Target, pyridoxamine 5'-phosphate oxidase from Azohydromonas: MDLAALSPAEVEQFLRRERILRLAMDADGERYLLPLGYVWHDGAIYCATIRGRKTRMLQRNPRVAFQVDDSATRDAFDWTSVTGEGTVEFVSDATEIATVSPLFFSRFADMPDWAARQYEARIRAGALIWLRIGPGKMSGREGAPRQAG

Starting design, a 75-residue minibinder: GLSEEEENIEDDEEMANIFIESLESEGVEITDEQKDEIRYLYFKYHSGDDDELFPDPAYVEAFEAFKAEVEELLR

In silico complex, binder last:
Amino acid sequence: MDLAALSPAEVEQFLRRERILRLAMDADGERYLLPLGYVWHDGAIYCATIRGRKTRMLQRNPRVAFQVDDSATRDAFDWTSVTGEGTVEFVSDATEIATVSPLFFSRFADMPDWAARQYEARIRAGALIWLRIGPGKMSGREGAPRQAG
Amino acid sequence: GLSEEEENIEDDEEMANIFIESLESEGVEITDEQKDEIRYLYFKYHSGDDDELFPDPAYVEAFEAFKAEVEELLR
Repeated sequence: MDLAALSPAEVEQFLRRERILRLAMDADGERYLLPLGYVWHDGAIYCATIRGRKTRMLQRNPRVAFQVDDSATRDAFDWTSVTGEGTVEFVSDATEIATVSPLFFSRFADMPDWAARQYEARIRAGALIWLRIGPGKMSGREGAPRQAG
Repeated sequence: GLSEEEENIEDDEEMANIFIESLESEGVEITDEQKDEIRYLYFKYHSGDDDELFPDPAYVEAFEAFKAEVEELLR
């Protein structure tokens, strides 16, 4: 498999284009990995979530790893992957939330009506939690199909 | 205090209550007994891990099955 490293600008462009990441966390010997929807904004990853196992673990240890790829829509070995590490912060600033919330829901405007109503209900209940992942190191690699001989 | 299992049950119950409230906001009348059954159905399909509406196909499939049973219950 031929792989090419992405430049920082190519990593950022890829993260703007994609919307699903895998988030890996650990706390006190427990490990947890799950996919989350996200939006890239102003040098950071933003996710909307709810109280649960992940938020309890992140409160104990906010350091995470993450991965994004487009393999579900590409041929084998002809896809891009970005991996990174970062620190999660729980967003409490109302202006920041007001900025990223419409960006997130625009990225997922194709969600079915029931999902949209669930997010609305979560917001009304004060149950929606915003996470910001400030990336540290990021590495991007892309596959290149072999040229036909 | 709470064990991890107890915390997961509380999370499932909170999410089920939010789902119930979303139905009530659309004008659906739900008895207390029906609310209890919806909470049970939510736990049955959710498995006690975090409830993300997407992007996992297994979560979507489980949530669709849950919704189908709730629709039958409320008919």

The site on the target has a basic patch around R51, R53, K54 and R56, strands carrying I20, Y32 and P35, and a helical stretch mixing aromatics (F108, W114, Y119) with arginines (R117, R122, R124). The binder meets it with its first and third helices and a loop.

All structures and outcomes here are computed, and none comes from an experiment. Each variant is made from the incumbent, the best design so far, and compared with it.

The binder's E7 lies against the target's R56 and forms a salt bridge with it. What does E7→M do?

Prediction: The variant is expected to be a weaker binder, with no reliable pose to inspect. Methionine keeps the length but not the charge, so the missing ion pair is the likely cost.

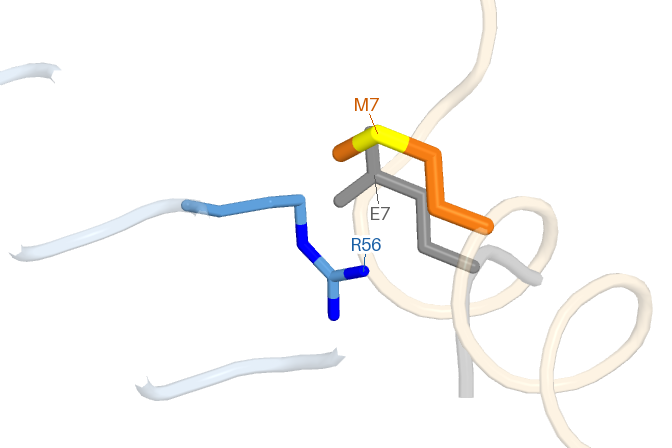
E7→M near the target's R56, with the old side chain gray, the new one orange and target residues blue. Here and below, any dashes link polar atoms that lie close in one sampled model; the text counts only contacts that most of the models share.

In the binder's loop, D51 pairs with the target's R122. How does D51→I fare?

Prediction: Weaker binding is expected, and the complex is too uncertain to read. Isoleucine cannot balance an arginine's charge, which probably matters here.

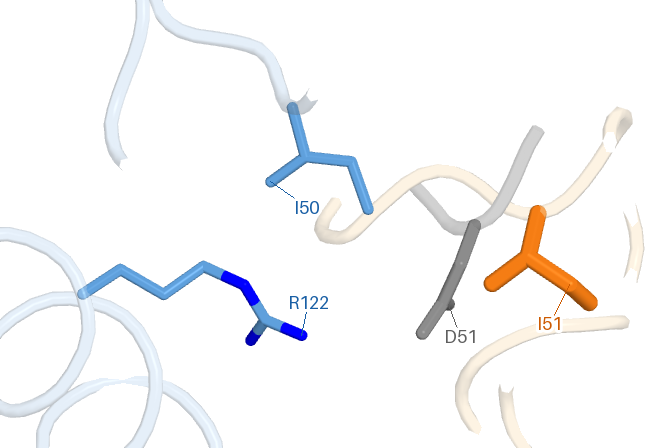
D51→I with the target's I50 and R122.

The binder's D49 makes a salt bridge to the target's R53, while F63 in the third helix rests on the target's W114 and Q118. What follows from D49→N/F63→L?

Prediction: This pair is expected to give a weaker binder, without a dependable pose. One replacement removes a charge and the other an aromatic ring, and either could be responsible.

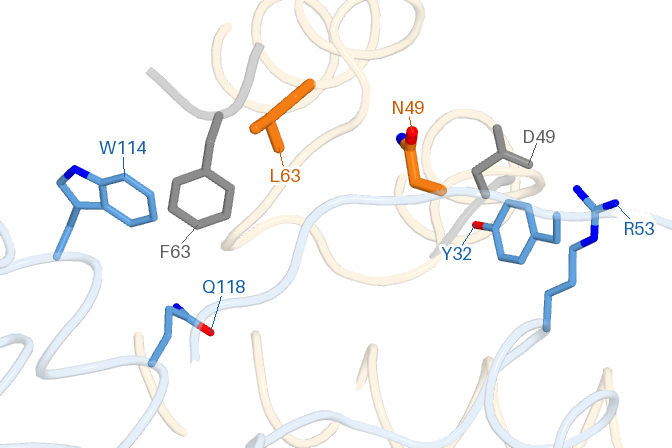
D49→N/F63→L with the target's Y32, R53, W114 and Q118.

On the first helix, N8 hydrogen-bonds to the target's R56, and D11 bridges to both R51 and R56. What about N8→D/D11→Y?

Prediction: A weaker binder is expected, and its placement is uncertain. An acid at 8 may be no substitute for one that reaches two arginines, though the two effects cannot be separated.

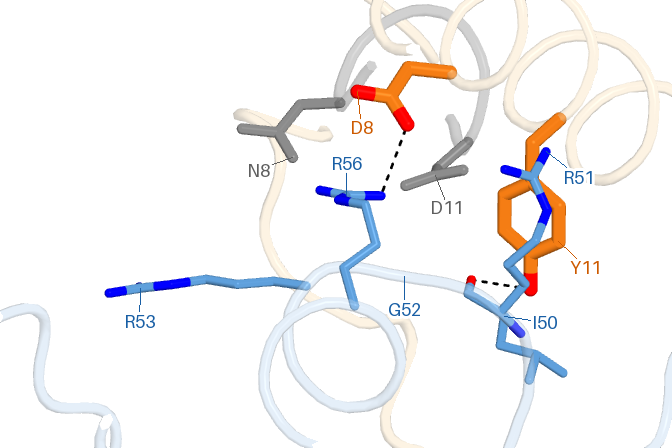
N8→D/D11→Y beside the target's I50 to R53 and R56.

The binder's D50 nestles against the target's Y32, G52, R53 and K54. It hydrogen-bonds to Y32 and the backbone of R53 and K54, and pairs with K54's charge. The binder's E64 hydrogen-bonds to the target's W114. Where does D50→E/E64→D lead?

Prediction: The variant is expected to be a much weaker binder, and no trustworthy pose emerges. Both charges are retained, which points to geometry. An extra methylene could spoil the close fit at 50, or a shorter acid at 64 could fall short of the tryptophan.

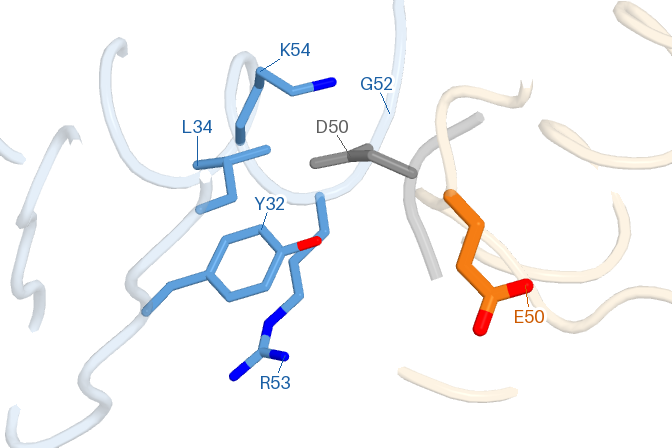
D50→E with the target's Y32, L34 and G52 to K54.

Return to D11, the binder's link to the target's R51 and R56. What does D11→S do alone?

Prediction: Much weaker binding is expected, with the pose unresolved. Serine is small and polar but neutral. Taken with the tyrosine variant, this suggests that the position needs its negative charge.

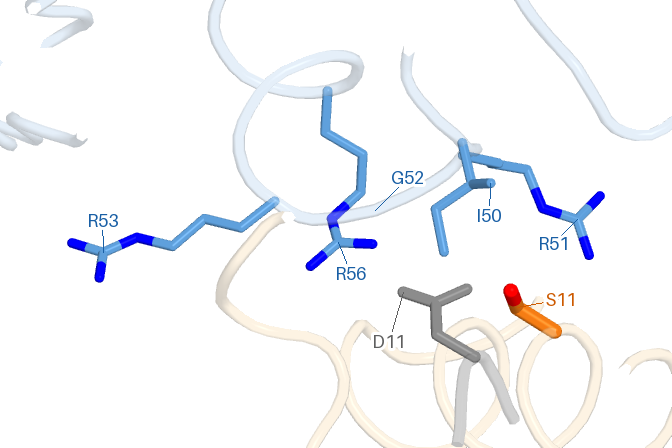
D11→S beside the target's I50 to R53 and R56.

Farther along that helix, S25 hydrogen-bonds to the target's R124. How does S25→K compare?

Prediction: It is expected to be a far weaker binder and has no credible pose. Lysine brings a long, positive side chain toward an arginine, so repulsion or crowding is plausible.

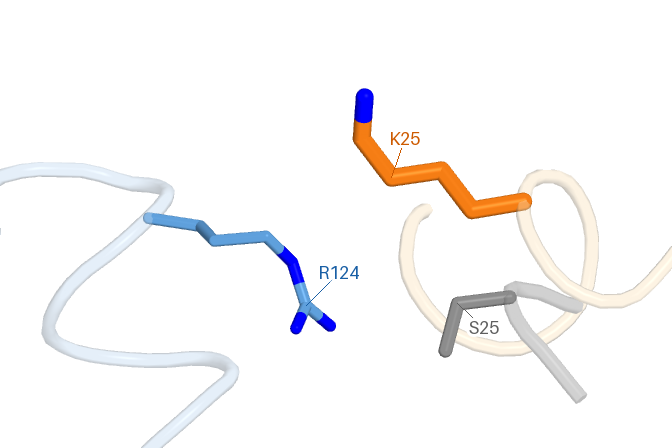
S25→K with the target's R124.

The binder's M15 sits against the target's I50. What comes of M15→Q?

Prediction: This variant is expected to be a stronger binder and becomes the incumbent. Q15 keeps the I50 contact and adds a hydrogen bond to the target's R122. A similar length with a polar tip seems to serve both neighbors. That apparently outweighs losing the binder's S22 hydrogen bond to Q118, along with the packing of its E26 on R117 and its P55 on L36.

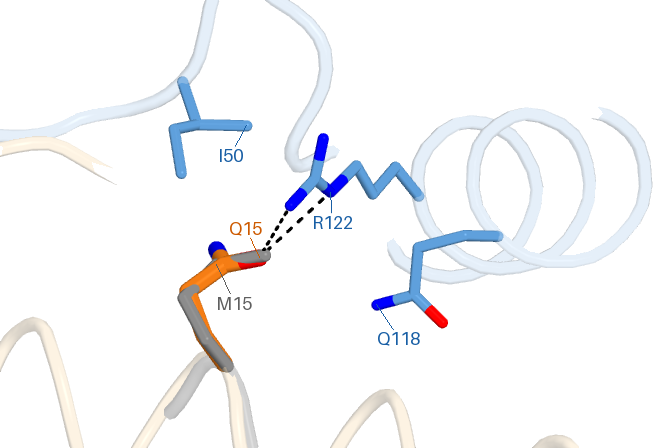
M15→Q with the target's I50, Q118 and R122.

In the incumbent, F19 only grazes the target's Q118, and D51 still pairs with R122. What is the effect of F19→L/D51→S?

Prediction: The expected result is a weaker binder. L19 settles against Q118, but S51 merely brushes the target's L34, and the salt bridge is gone. As with isoleucine at 51, the lost charge is a likely cause, although L19 may contribute.

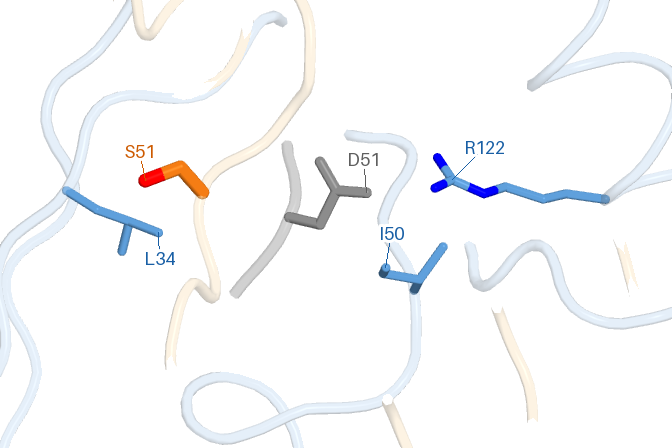
D51→S with the target's L34, I50 and R122.

The binder's H46, in the second helix, has no lasting target contact, and P55 in the loop lies on the target's P35. What happens with H46→L/P55→I?

Prediction: A stronger binder is expected, and both replacements are carried forward. L46 still makes no steady contact, while I55 touches the target's I20 as well as P35. In the loop, F54 gains contact with the target's A115, and D50 gains a backbone hydrogen bond to K54. Better filling of a nonpolar patch could explain the gain, but neither replacement is tested alone.

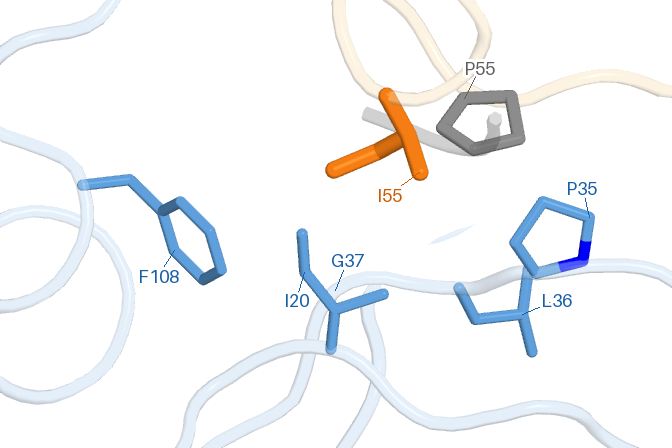
P55→I with the target's I20, P35 to G37 and F108.

On the third helix, V60 leans on the target's W114. Does V60→I change anything?

Prediction: Binding is expected to be about the same, so valine stays. I60 also lies on W114, while the binder's E52 loses its salt bridge to K54. The extra carbon seems to bring no net benefit.

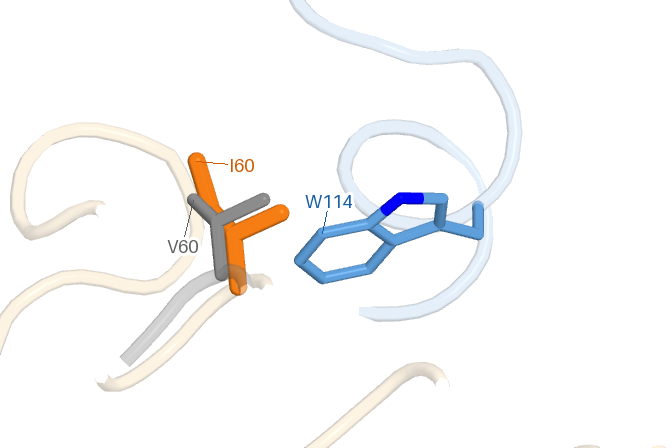
V60→I with the target's W114.

The binder's I18 fits against the target's A121, R122 and A125. What does I18→T bring?

Prediction: The variant is expected to be a much weaker binder. T18 keeps A121 and R122 but no longer reaches A125. The binder also loses Q15's hydrogen bond to R122 and K67's packing on W114, and new contacts with R117 and Q118 do not compensate. The alanine-lined surface probably favors a larger, nonpolar side chain.

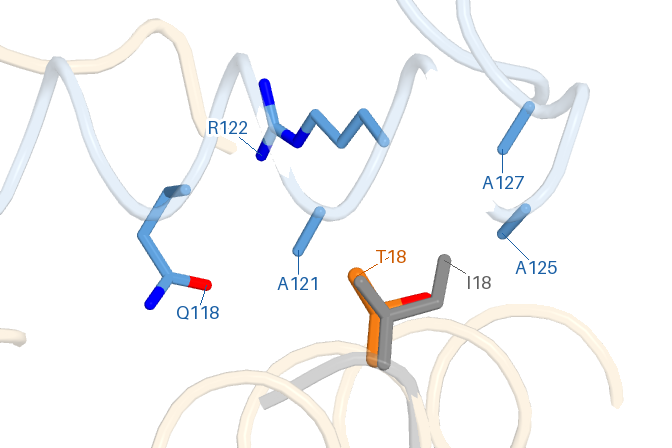
I18→T with the target's Q118, A121, R122, A125 and A127.

In the loop, F54 now touches the target's F108, M111, P112, A115 and Y119. How does F54→D turn out?

Prediction: Here a weaker binder is expected. D54 finds no steady partner, and the binder's D50 loses its hydrogen bond to Y32, though a few contacts appear elsewhere. Despite the target's many arginines, this pocket is hydrophobic and probably suits a ring far better than a carboxylate.

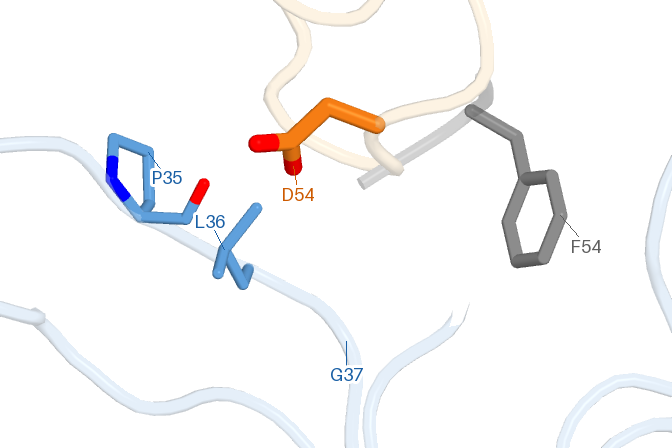
F54→D near the target's P35 to G37, with the old binder laid onto the new pose.

By now the binder's N8 makes only glancing contact with the target's R56. What about N8→S?

Prediction: Stronger binding is expected, and this variant takes over as incumbent. S8 hardly touches R56 either, but its neighbors change. The binder's E4 gains a salt bridge to R56 and no longer lies close to the target's like-charged E30, and D11 packs against R51. The smaller residue may let these acids settle more favorably.

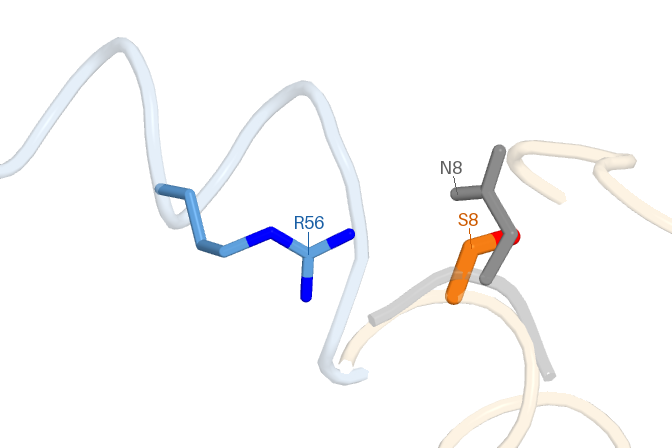
N8→S with the target's R56.

The binder's K67 lies against the target's W114. What is the outcome of K67→L?

Prediction: The variant is expected to be a stronger binder, and leucine is kept. L67 touches the same tryptophan, so the contacts alone do not explain the gain. Leucine may cover the ring better, and it removes a positive charge facing a basic site.

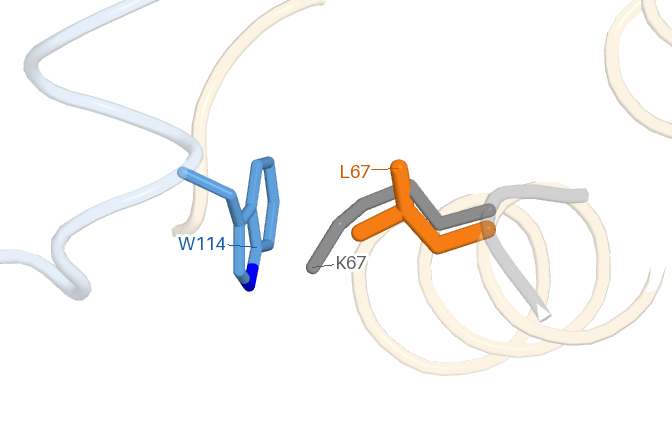
K67→L with the target's W114.

Also on the third helix, E61 has no persistent target contact. What does E61→A do?

Prediction: No real change in binding is expected, and the incumbent stands. A61 likewise lacks a partner, which probably explains the indifference. New packing of the binder's E4 on R53 and F63 on Q118 brings no clear advantage.

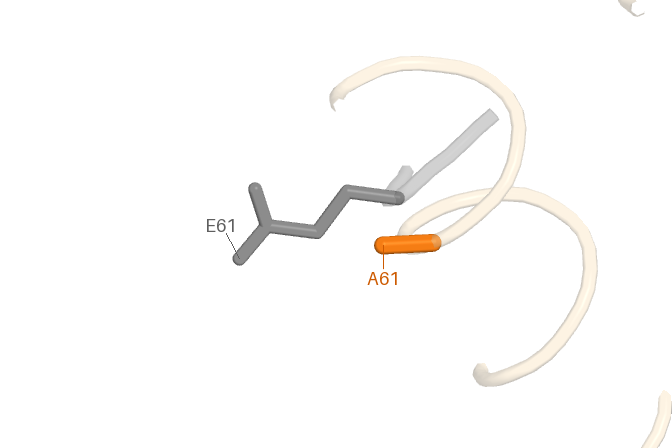
E61→A, with no target residue close enough to be drawn.

The incumbent's F63 rests on the target's W114. How does F63→Y compare?

Prediction: The two are expected to bind about equally well, so phenylalanine remains. Y63 keeps the W114 contact, while the binder's I55 loses touch with the target's F108. The ring seems to do the work, with little help from the hydroxyl.

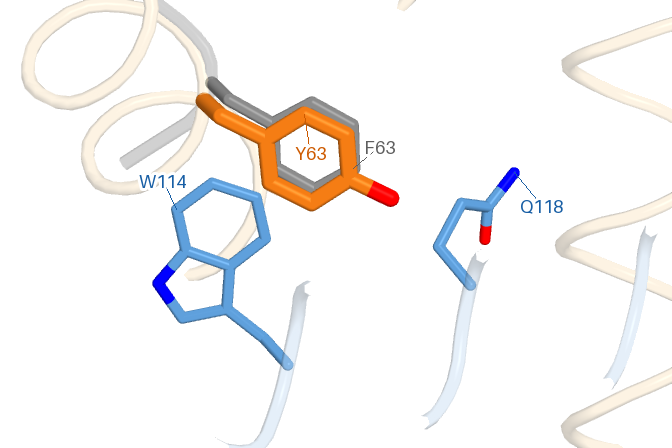
F63→Y with the target's W114 and Q118.

F43, in the binder's second helix, has no regular contact with the target, and F63 lies on the target's W114. What comes of F43→Q/F63→Y?

Prediction: Binding is expected to be essentially unchanged, and neither replacement is kept. Q43 has no steady partner, Y63 stays on W114, and small contact gains and losses elsewhere appear to cancel. Since tyrosine alone is neutral, position 43 seems to matter little.

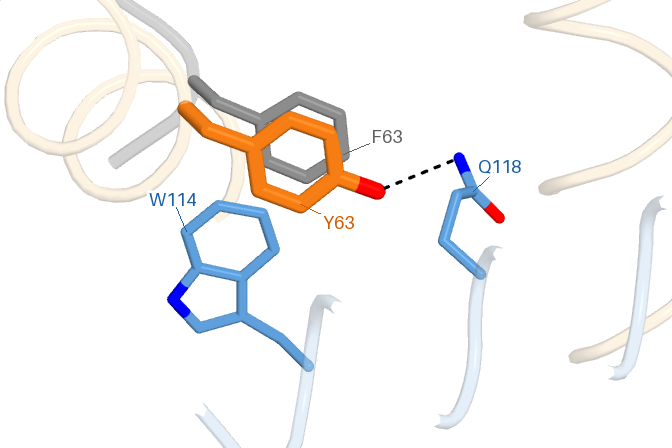
F63→Y, from the F43→Q/F63→Y variant, with the target's W114 and Q118.

The best design overall carries N8→S/M15→Q/H46→L/P55→I/K67→L. It is expected to be a much stronger binder than the starting design, and its interface is modelled with confidence.

Final design: GLSEEEESIEDDEEQANIFIESLESEGVEITDEQKDEIRYLYFKYLSGDDDELFIDPAYVEAFEAFLAEVEELLR

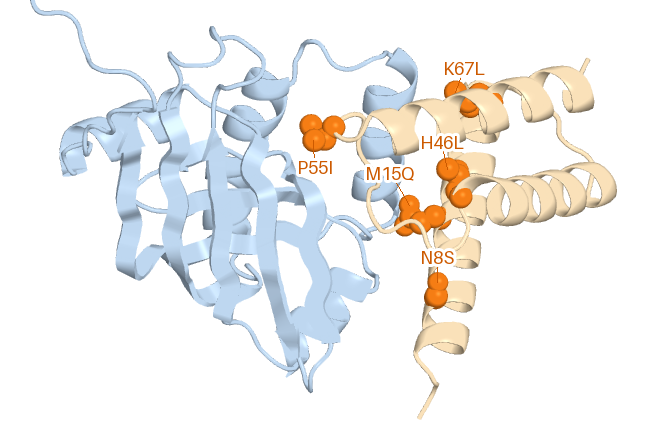
The final complex, with the target pale blue, the binder pale orange and the side chains that differ from the start as orange spheres.

For this target, the predictions favor acids facing the basic patch. The binder's D11, supported by E4, E7 and E14, addresses the target's R51 and R56, while D50 and E52 engage K54. Aspartate is also favored at 51, although its salt bridge is not evident in the final complex. Among the neutral polar positions, they favor serine at 8, glutamine at 15 between the target's I50 and R122, and serine at 25 beside R124.

They also favor nonpolar side chains at three places: the binder's I18 against the target's A121 and A125, F54 and I55 against F108 and its neighbors, and V60, an aromatic at 63 and L67 around W114. Positions 43 and 61 appear tolerant. The changes to avoid are removing the charge at 7, 11 or 51, putting lysine at 25, making 18 or 54 small and polar, and swapping the lengths of the acids at 50 and 64 together.